The target is a DNA alkylation repair protein from Rhodobacterales, possibly a single domain of it, with this sequence: MVEGWVSAPHLWTRRAALVMTLPWTRQNFPRPAELAVRDRVLGWCATLAPDRDWFIQKAVAWWVRDLSRHDPARARQFLADHGETLKPFARKEAARHLTT

The starting design is a 93-residue minibinder: SAFVSARTMYRVSYEVLDEMEKDHPEVAKYRREGRREYGYGEDELKDYFEYLLTAVLAFIENNPDVSEKHRKLAKKFLRDFKAYRKSLKELNQ

This is the structural model for those sequences.
Amino acid sequence: MVEGWVSAPHLWTRRAALVMTLPWTRQNFPRPAELAVRDRVLGWCATLAPDRDWFIQKAVAWWVRDLSRHDPARARQFLADHGETLKPFARKEAARHLTT
Amino acid sequence: SAFVSARTMYRVSYEVLDEMEKDHPEVAKYRREGRREYGYGEDELKDYFEYLLTAVLAFIENNPDVSEKHRKLAKKFLRDFKAYRKSLKELNQ
């Protein structure tokens, strides 16, 4: 897995940490190990949310958007905690499938 | 070019992946993984190319042996992806 990549010095390596873990958003009935991966990646998303680079903002938004299709409560919690840190376009994209 | 179609994105992305695979066979997995996860709708097609771009550029950042030829192809892929994204935005206006 891409454990060290979120803190790497290079843009595309940091982005890849999020993009390559997108399949872990897809379980409707995740096991404890899969929930642990989601916790870890959402921590990475929180770390990257202040990064002003468009591609990083899009990767965070992408991860949260895809998660919202399978665990909307968890996606809403992330946006409550970190949504103000995201650029407006990314916050909107992350919430695209959330209807309150 | 000001307009980039999905056909162009297939050609450019597959050209860089085909060429890189000659020296770096492990990149073959990116198309397989991307096709498995994406590629069935307009939004998913954009996501597919974004996945491939991210994988290629991250690979290059982590593999100093990648040739200058392949680095140039990847730069073209990035440039064309930015134009593709702009083209999609214009179609949505």
């Amino acid at each position: 897995m891409v454990e060290g990549w979120v803190s790497a010095p290079h843009l595309w390596t940091r982005r890849a940490a999020l993009v390559m873990t997108l399949p872990w958003t897809r379980q409707n009935f995740p096991r404890p190990a899969e929930l642990a991966v989601r916790d870890r990646v959402l921590g990475w998303c929180a770390t990257l949310a202040p990064d002003r680079d468009w591609f990083i903002q899009k990767a965070v938004a992408w991860w949260v958007r895809d998660l919202s299709r399978h665990d909307p409560a968890r996606a809403r919690q992330f946006l409550a905690d970190h949504g103000e840190t995201l650029k407006p376009f990314a916050r909107k994209e992350a919430a695209r499938h959330l209807t309150t | 070019s000001a307009f980039v179609s999905a056909r162009t994105m297939y050609r450019v992305s597959y050209e860089v992946l085909d060429e890189m695979e000659k020296d770096h066979p492990e990149v073959a997995k990116y198309r397989r993984e991307g096709r498995r996860e994406y590629g069935y709708g307009e939004d998913e097609l954009k996501d597919y190319f974004e996945y491939l771009l991210t994988a290629v550029l991250a690979f290059i950042e982590n593999n100093p042996d990648v040739s200058e030829k392949h680095r140039k192809l990847a730069k073209k892929f990035l440039r064309d992806f930015k134009a593709y994204r702009k083209s999609l935005k214009e179609l949505n206006q």

The site is largely helical. The target offers aromatic side chains at W12, W54, F55 and W62, a nonpolar stretch through A16, V19, M20, L22 and P23, and positive charges at R15, R26, K58 and R65. The binder meets it mainly with helix 3, flanked by helix 4 and the end of helix 2.

All structures and binding outcomes here are computational predictions, not experimental measurements. Each step is compared with the baseline, meaning the best design up to that point.

## Step 1: positions 82 and 85

Changing the binder from K to R at position 82 and R to M at position 85 is expected to make little difference. R82 lies against target F55 much as the lysine does, while M85 gives up the arginine's contact with target W54. That contact seems dispensable here, although the paired replacements could offset each other. The baseline stays.

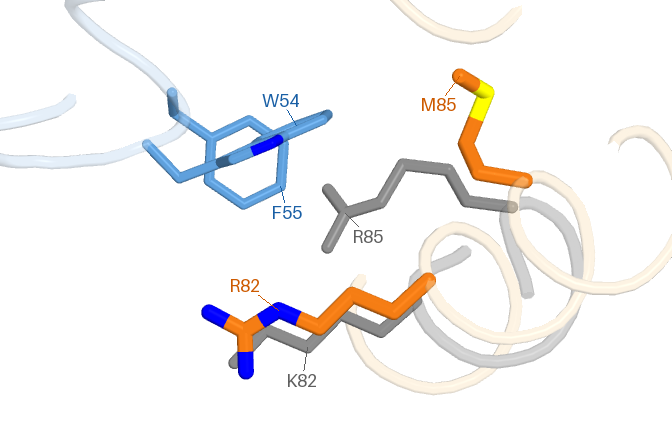
K to R at position 82 and R to M at position 85 near target W54 and F55, with old side chains in gray, new ones in orange and target residues in blue. In every panel, a dashed line is a polar contact in that particular model; only those that persist from model to model count as bonds in the text.

## Step 2: positions 47 and 58

The combination of D to I at position 47 and A to M at position 58 is strongly disfavored by the calculation. In the baseline, binder D47 touches target W62 and forms a salt bridge with target R65, and binder A58 sits against target W12. The variant cannot be placed reliably on the target. Losing the charge pair or crowding the tryptophan could be responsible, and this step cannot separate them. Both are dropped.

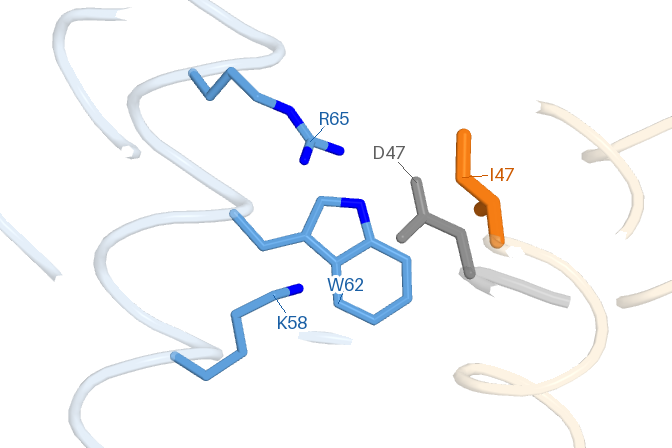
D to I at position 47 near target K58, W62 and R65, with the variant overlaid on the earlier design's pose.

## Step 3: position 55

A to V at position 55 is expected to help greatly. The alanine, on binder helix 3, has no stable contact with the target, whereas valine reaches target M20. Its extra methyl groups probably fill a gap beside that nonpolar side chain. The gain comes despite small shifts elsewhere, including the loss of a backbone hydrogen bond between binder E37 and target R26. V55 enters the baseline.

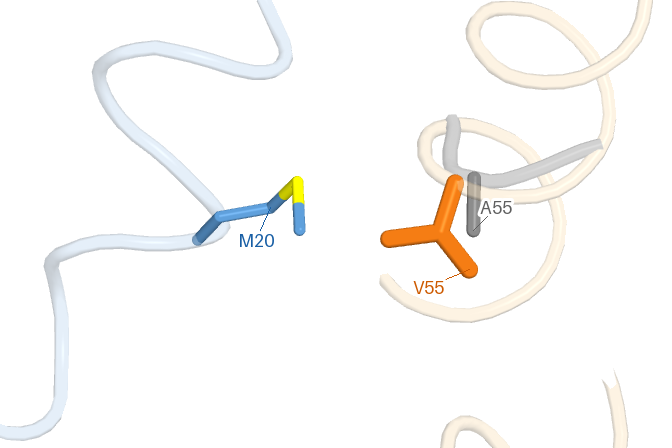
A to V at position 55 beside target M20.

## Step 4: position 78

The calculation heavily disfavors L to V at position 78. From binder helix 4, the leucine reaches both target W12 and target F55, and with valine no dependable bound arrangement emerges. Valine is also hydrophobic, but it is shorter and less comfortable in a helix, so it may be unable to span the two rings. L78 is kept.

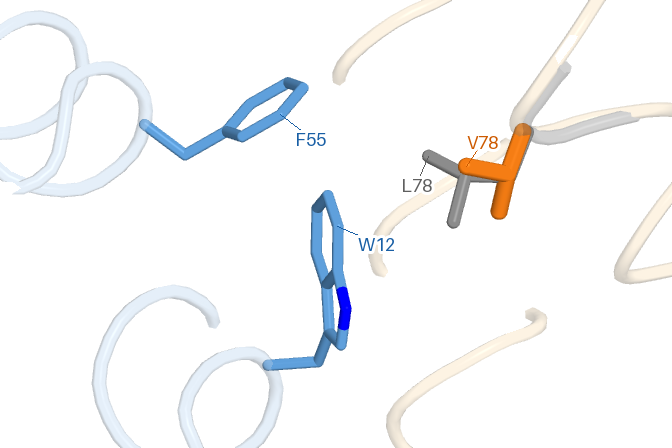
L to V at position 78 near target W12 and F55, with the variant superposed on the earlier design's pose.

## Step 5: position 50

E to D at position 50 is favored by the calculation. The binder's glutamate forms salt bridges with target R15 and K58 and rests against R15 and target W62. Aspartate keeps the R15 salt bridge and the W62 contact but lets go of K58. The shorter acid may fit this space more easily, though the contacts alone do not explain the gain. D50 joins the baseline.

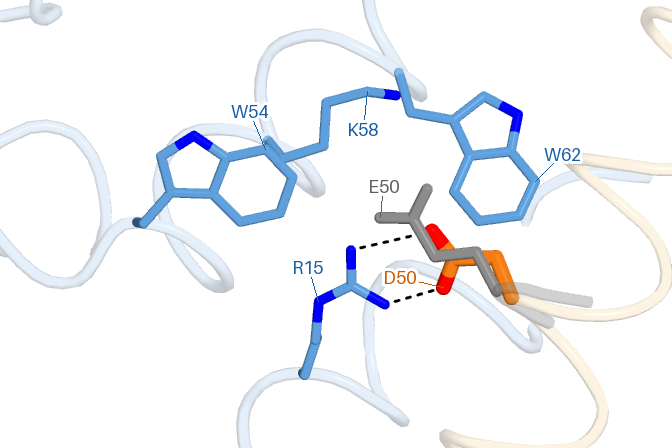
E to D at position 50 among target R15, W54, K58 and W62.

## Step 6: position 81

With F to Y at position 81, predicted binding is essentially unchanged. Either ring on binder helix 4 lies against target F55, and the added hydroxyl finds no new partner on the target. The baseline retains F81.

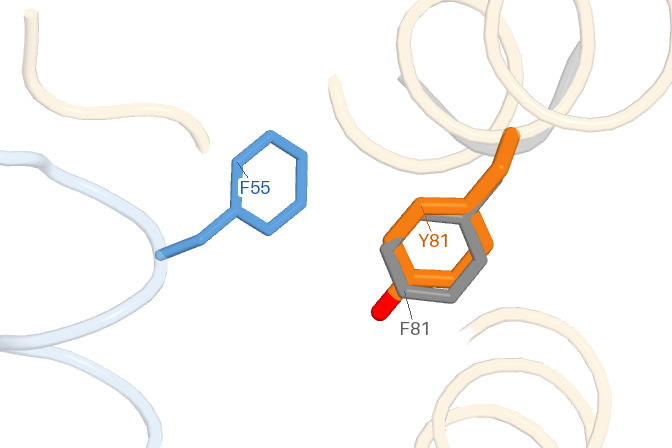
F to Y at position 81 next to target F55.

## Step 7: positions 37 and 47

Together, E to F at position 37 and D to E at position 47 are expected neither to help nor to hurt. Binder E37, on helix 2, touches target P23 and holds target R26 through a salt bridge and a backbone hydrogen bond, which is present again in this baseline. F37 instead lies against target L22 and W62, while binder R36 takes up P23 and binder Y38 leaves W62.

Binder E47 preserves the aspartate's contacts with target W62 and R65. The result looks like an even exchange around position 37 plus a conservative change at 47, and neither is adopted.

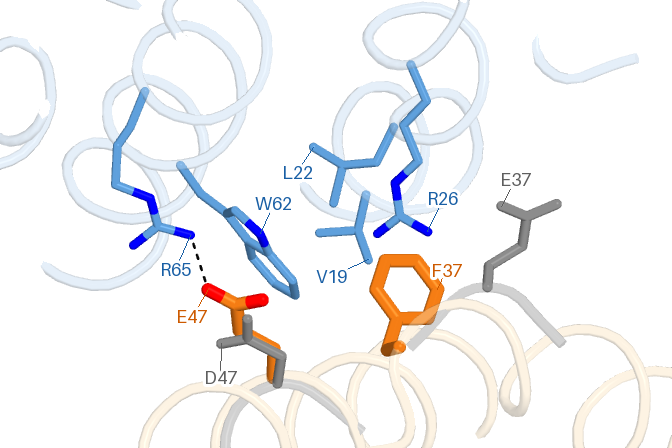
E to F at position 37 and D to E at position 47 near target V19, L22, R26, W62 and R65, with the old binder overlaid on the new pose.

## Step 8: position 47

D to H at position 47 is expected to hurt badly. The binder's histidine still touches target W62, but the salt bridge to target R65 becomes a hydrogen bond. Since glutamate is tolerated in step 7, the likely requirement is a negative charge, which a mostly neutral histidine cannot supply. D47 stays.

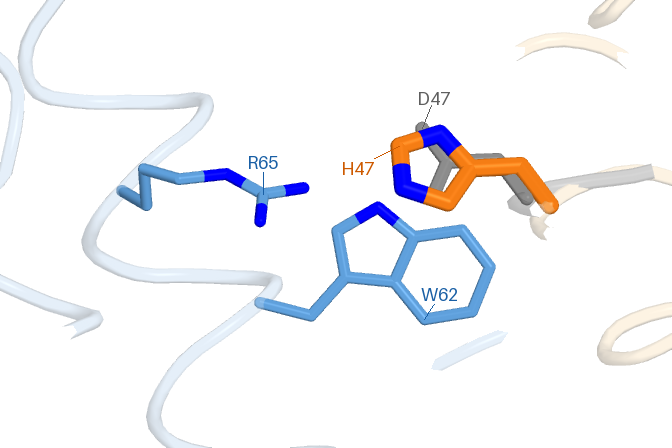
D to H at position 47 facing target W62 and R65.

## Step 9: position 58

A to E at position 58 is sharply disfavored by the calculation. The binder's glutamate keeps the alanine's contact with target W12 and extends to target A16, but binder L53 and T54 both lose W12, and T54 no longer rests against target R15. A larger, charged side chain on this nonpolar surface plausibly disturbs the seating of helix 3. The baseline keeps alanine.

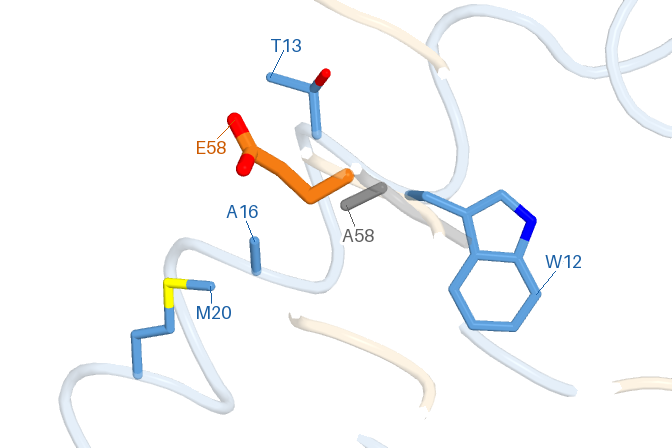
A to E at position 58 near target W12, T13, A16 and M20.

## Step 10: position 47

On its own, D to I at position 47 is expected to hurt severely. The binder's aspartate pairs with target R65 beside target W62, and with isoleucine the model finds no convincing complex. As with histidine, the missing charge is the likely cause. This replacement could therefore account for step 2, although the baseline has since changed and the effect of M58 remains unknown. It is not carried forward.

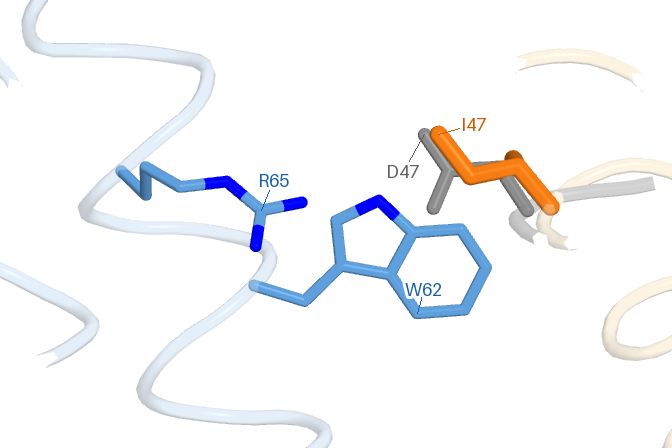
D to I at position 47 beside target W62 and R65.

## Step 11: positions 37 and 81

The calculation strongly disfavors pairing E to K at position 37 with F to L at position 81. Binder K37 lies against target P23 and R26, but the salt bridge and backbone hydrogen bond are gone, and a positive charge now neighbors the arginine. Binder L81 loses the ring's contact with target F55, and binder L53 slips off target W12. Either replacement could do the damage, and both are discarded.

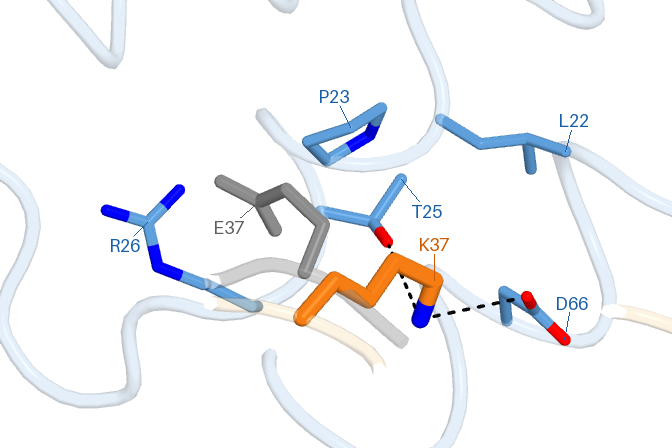
E to K at position 37 near target L22, P23, T25, R26 and D66, with the old binder superposed on the new pose.

## Step 12: position 50

D to I at position 50 is expected to hurt a great deal. The binder's aspartate pairs with target R15 and touches target W62, while the isoleucine variant has no reliable placement. Both acids tried here form the R15 salt bridge, which suggests that nonpolar bulk cannot substitute for charge in this basic patch. D50 remains.

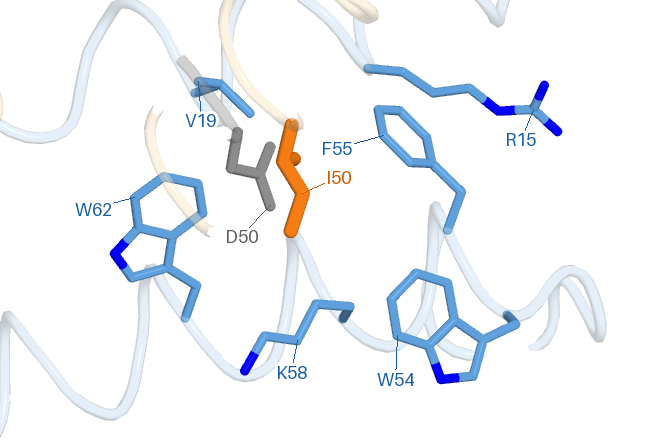
D to I at position 50 among target R15, V19, W54, F55, K58 and W62.

## Step 13: positions 53 and 54

L to A at position 53 with T to V at position 54 is heavily disfavored by the calculation. Binder L53 covers part of target W12, and binder T54 nestles among target W12, R15, A16 and V19, hydrogen bonding to R15. The variant yields no trustworthy complex. Alanine removes hydrophobic surface and valine removes the hydroxyl, so either loss or both may matter. The baseline stands.

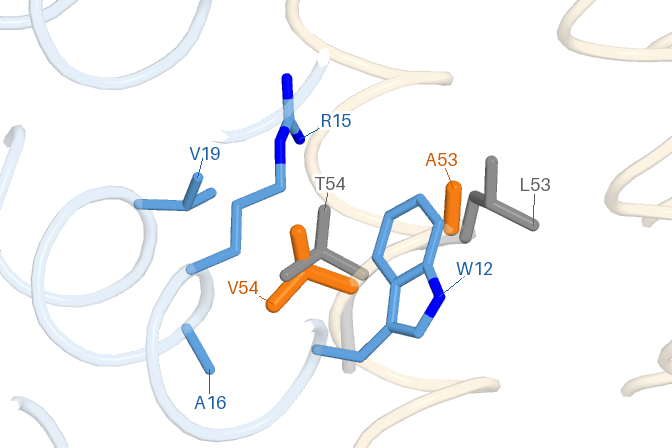
L to A at position 53 and T to V at position 54 near target W12, R15, A16 and V19, with the variant overlaid on the earlier design's pose.

## Step 14: position 55

V to I at position 55 is expected to hurt. Both binder side chains touch target M20, and in the variant binder Y30 reaches it too, so no lost contact explains the decline. Taken with step 3, the result suggests a space that alanine underfills and isoleucine overfills. Valine is retained.

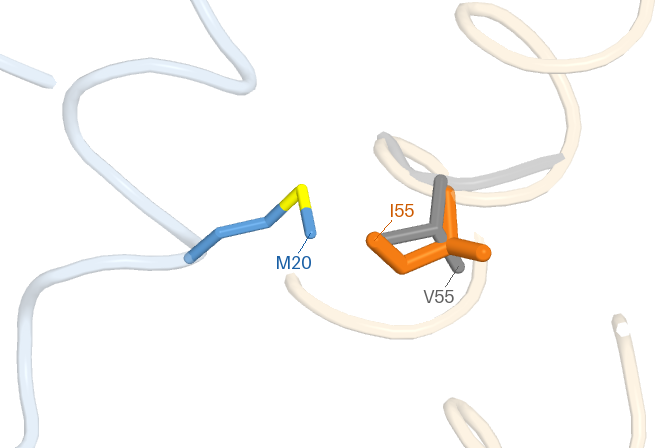
V to I at position 55 against target M20.

## Step 15: positions 37 and 49

The calculation favors E to L at position 37 combined with F to A at position 49. Binder L37 gives up the salt bridge to target R26 but keeps the backbone hydrogen bond and lies along both R26 and target P23. Leucine plausibly suits the proline ring and the arginine's hydrocarbon stem.

Binder position 49 has no lasting target contact as either residue, yet it could affect how the helices settle, and binder A58 does lose touch with target W12. The credit cannot be divided, and both replacements enter the baseline.

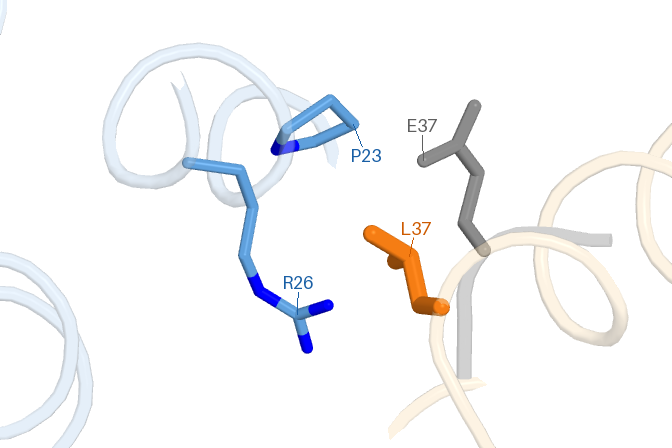
E to L at position 37 beside target P23 and R26.

## Step 16: position 57

L to K at position 57 is expected to hurt considerably. The binder's lysine still lies against target W12, and binder Y30 picks up target M20, so the contacts reveal little. Lysine probably covers the indole less well than a branched leucine and brings a charge into a nonpolar cluster. L57 is kept.

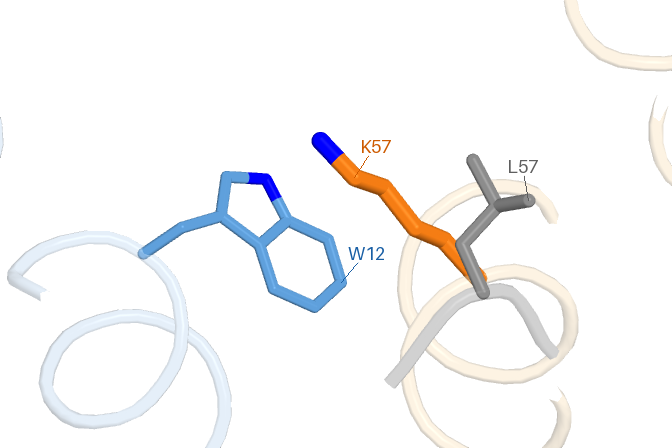
L to K at position 57 next to target W12, with the old binder overlaid on the new pose.

## Step 17: position 38

Y to M at position 38 is disfavored by the calculation. The tyrosine, in a binder loop, only grazes target L22, R26 and W62, and methionine makes no persistent contact. Binder D43 gains a salt bridge with target R96, which does not make up the difference. The ring may contribute through those light contacts or by steadying the loop. Y38 stays.

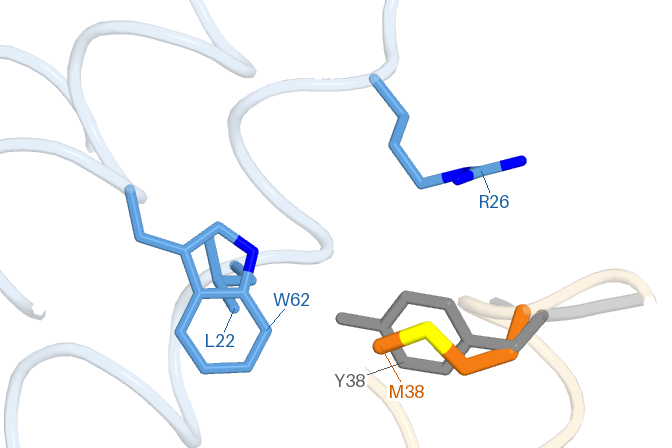
Y to M at position 38 near target L22, R26 and W62.

## The resulting design

The best design is the baseline from step 15. It carries E to L at position 37, F to A at position 49, E to D at position 50 and A to V at position 55. Its interface is modelled with confidence, and it is predicted to bind far better than the starting design.

Its sequence is: SAFVSARTMYRVSYEVLDEMEKDHPEVAKYRREGRRLYGYGEDELKDYADYLLTVVLAFIENNPDVSEKHRKLAKKFLRDFKAYRKSLKELNQ

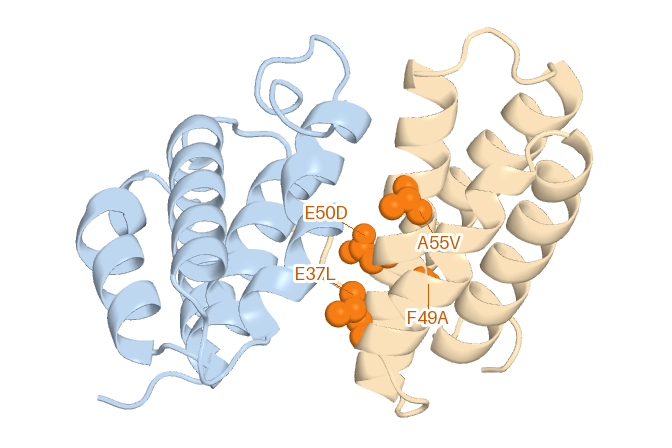
The whole final complex, with the target in pale blue, the binder in pale orange and side chains that differ from the start as orange spheres.

## What the target wants

The predictions favor a close nonpolar fit around target W12, supplied by binder L53, T54, L57 and L78. Length seems to matter at binder position 78, and charged replacements at 57 or 58 fare poorly. Binder position 55 does best with valine against target M20, ahead of both alanine and isoleucine. Binder L53 and T54, with its hydrogen bond to target R15, are best preserved together, since they are tested only as a pair.

Beside target W62, the calculation favors acids at binder position 47, facing target R65, and position 50, facing target R15. Aspartate works at both and is preferred to glutamate at 50. Isoleucine at either position, or histidine at 47, is expected to be very costly.

At the edges, the predictions support binder L37 along target P23 and R26 when accompanied by A49, tyrosine at binder position 38, and either F or Y at binder position 81 against target F55. The combination of binder K37 and L81 is one to avoid. Binder E61 and N62 hydrogen bond to target T13, and the binder's tail reaches target W54 and F89, but no step tests how much these contacts contribute.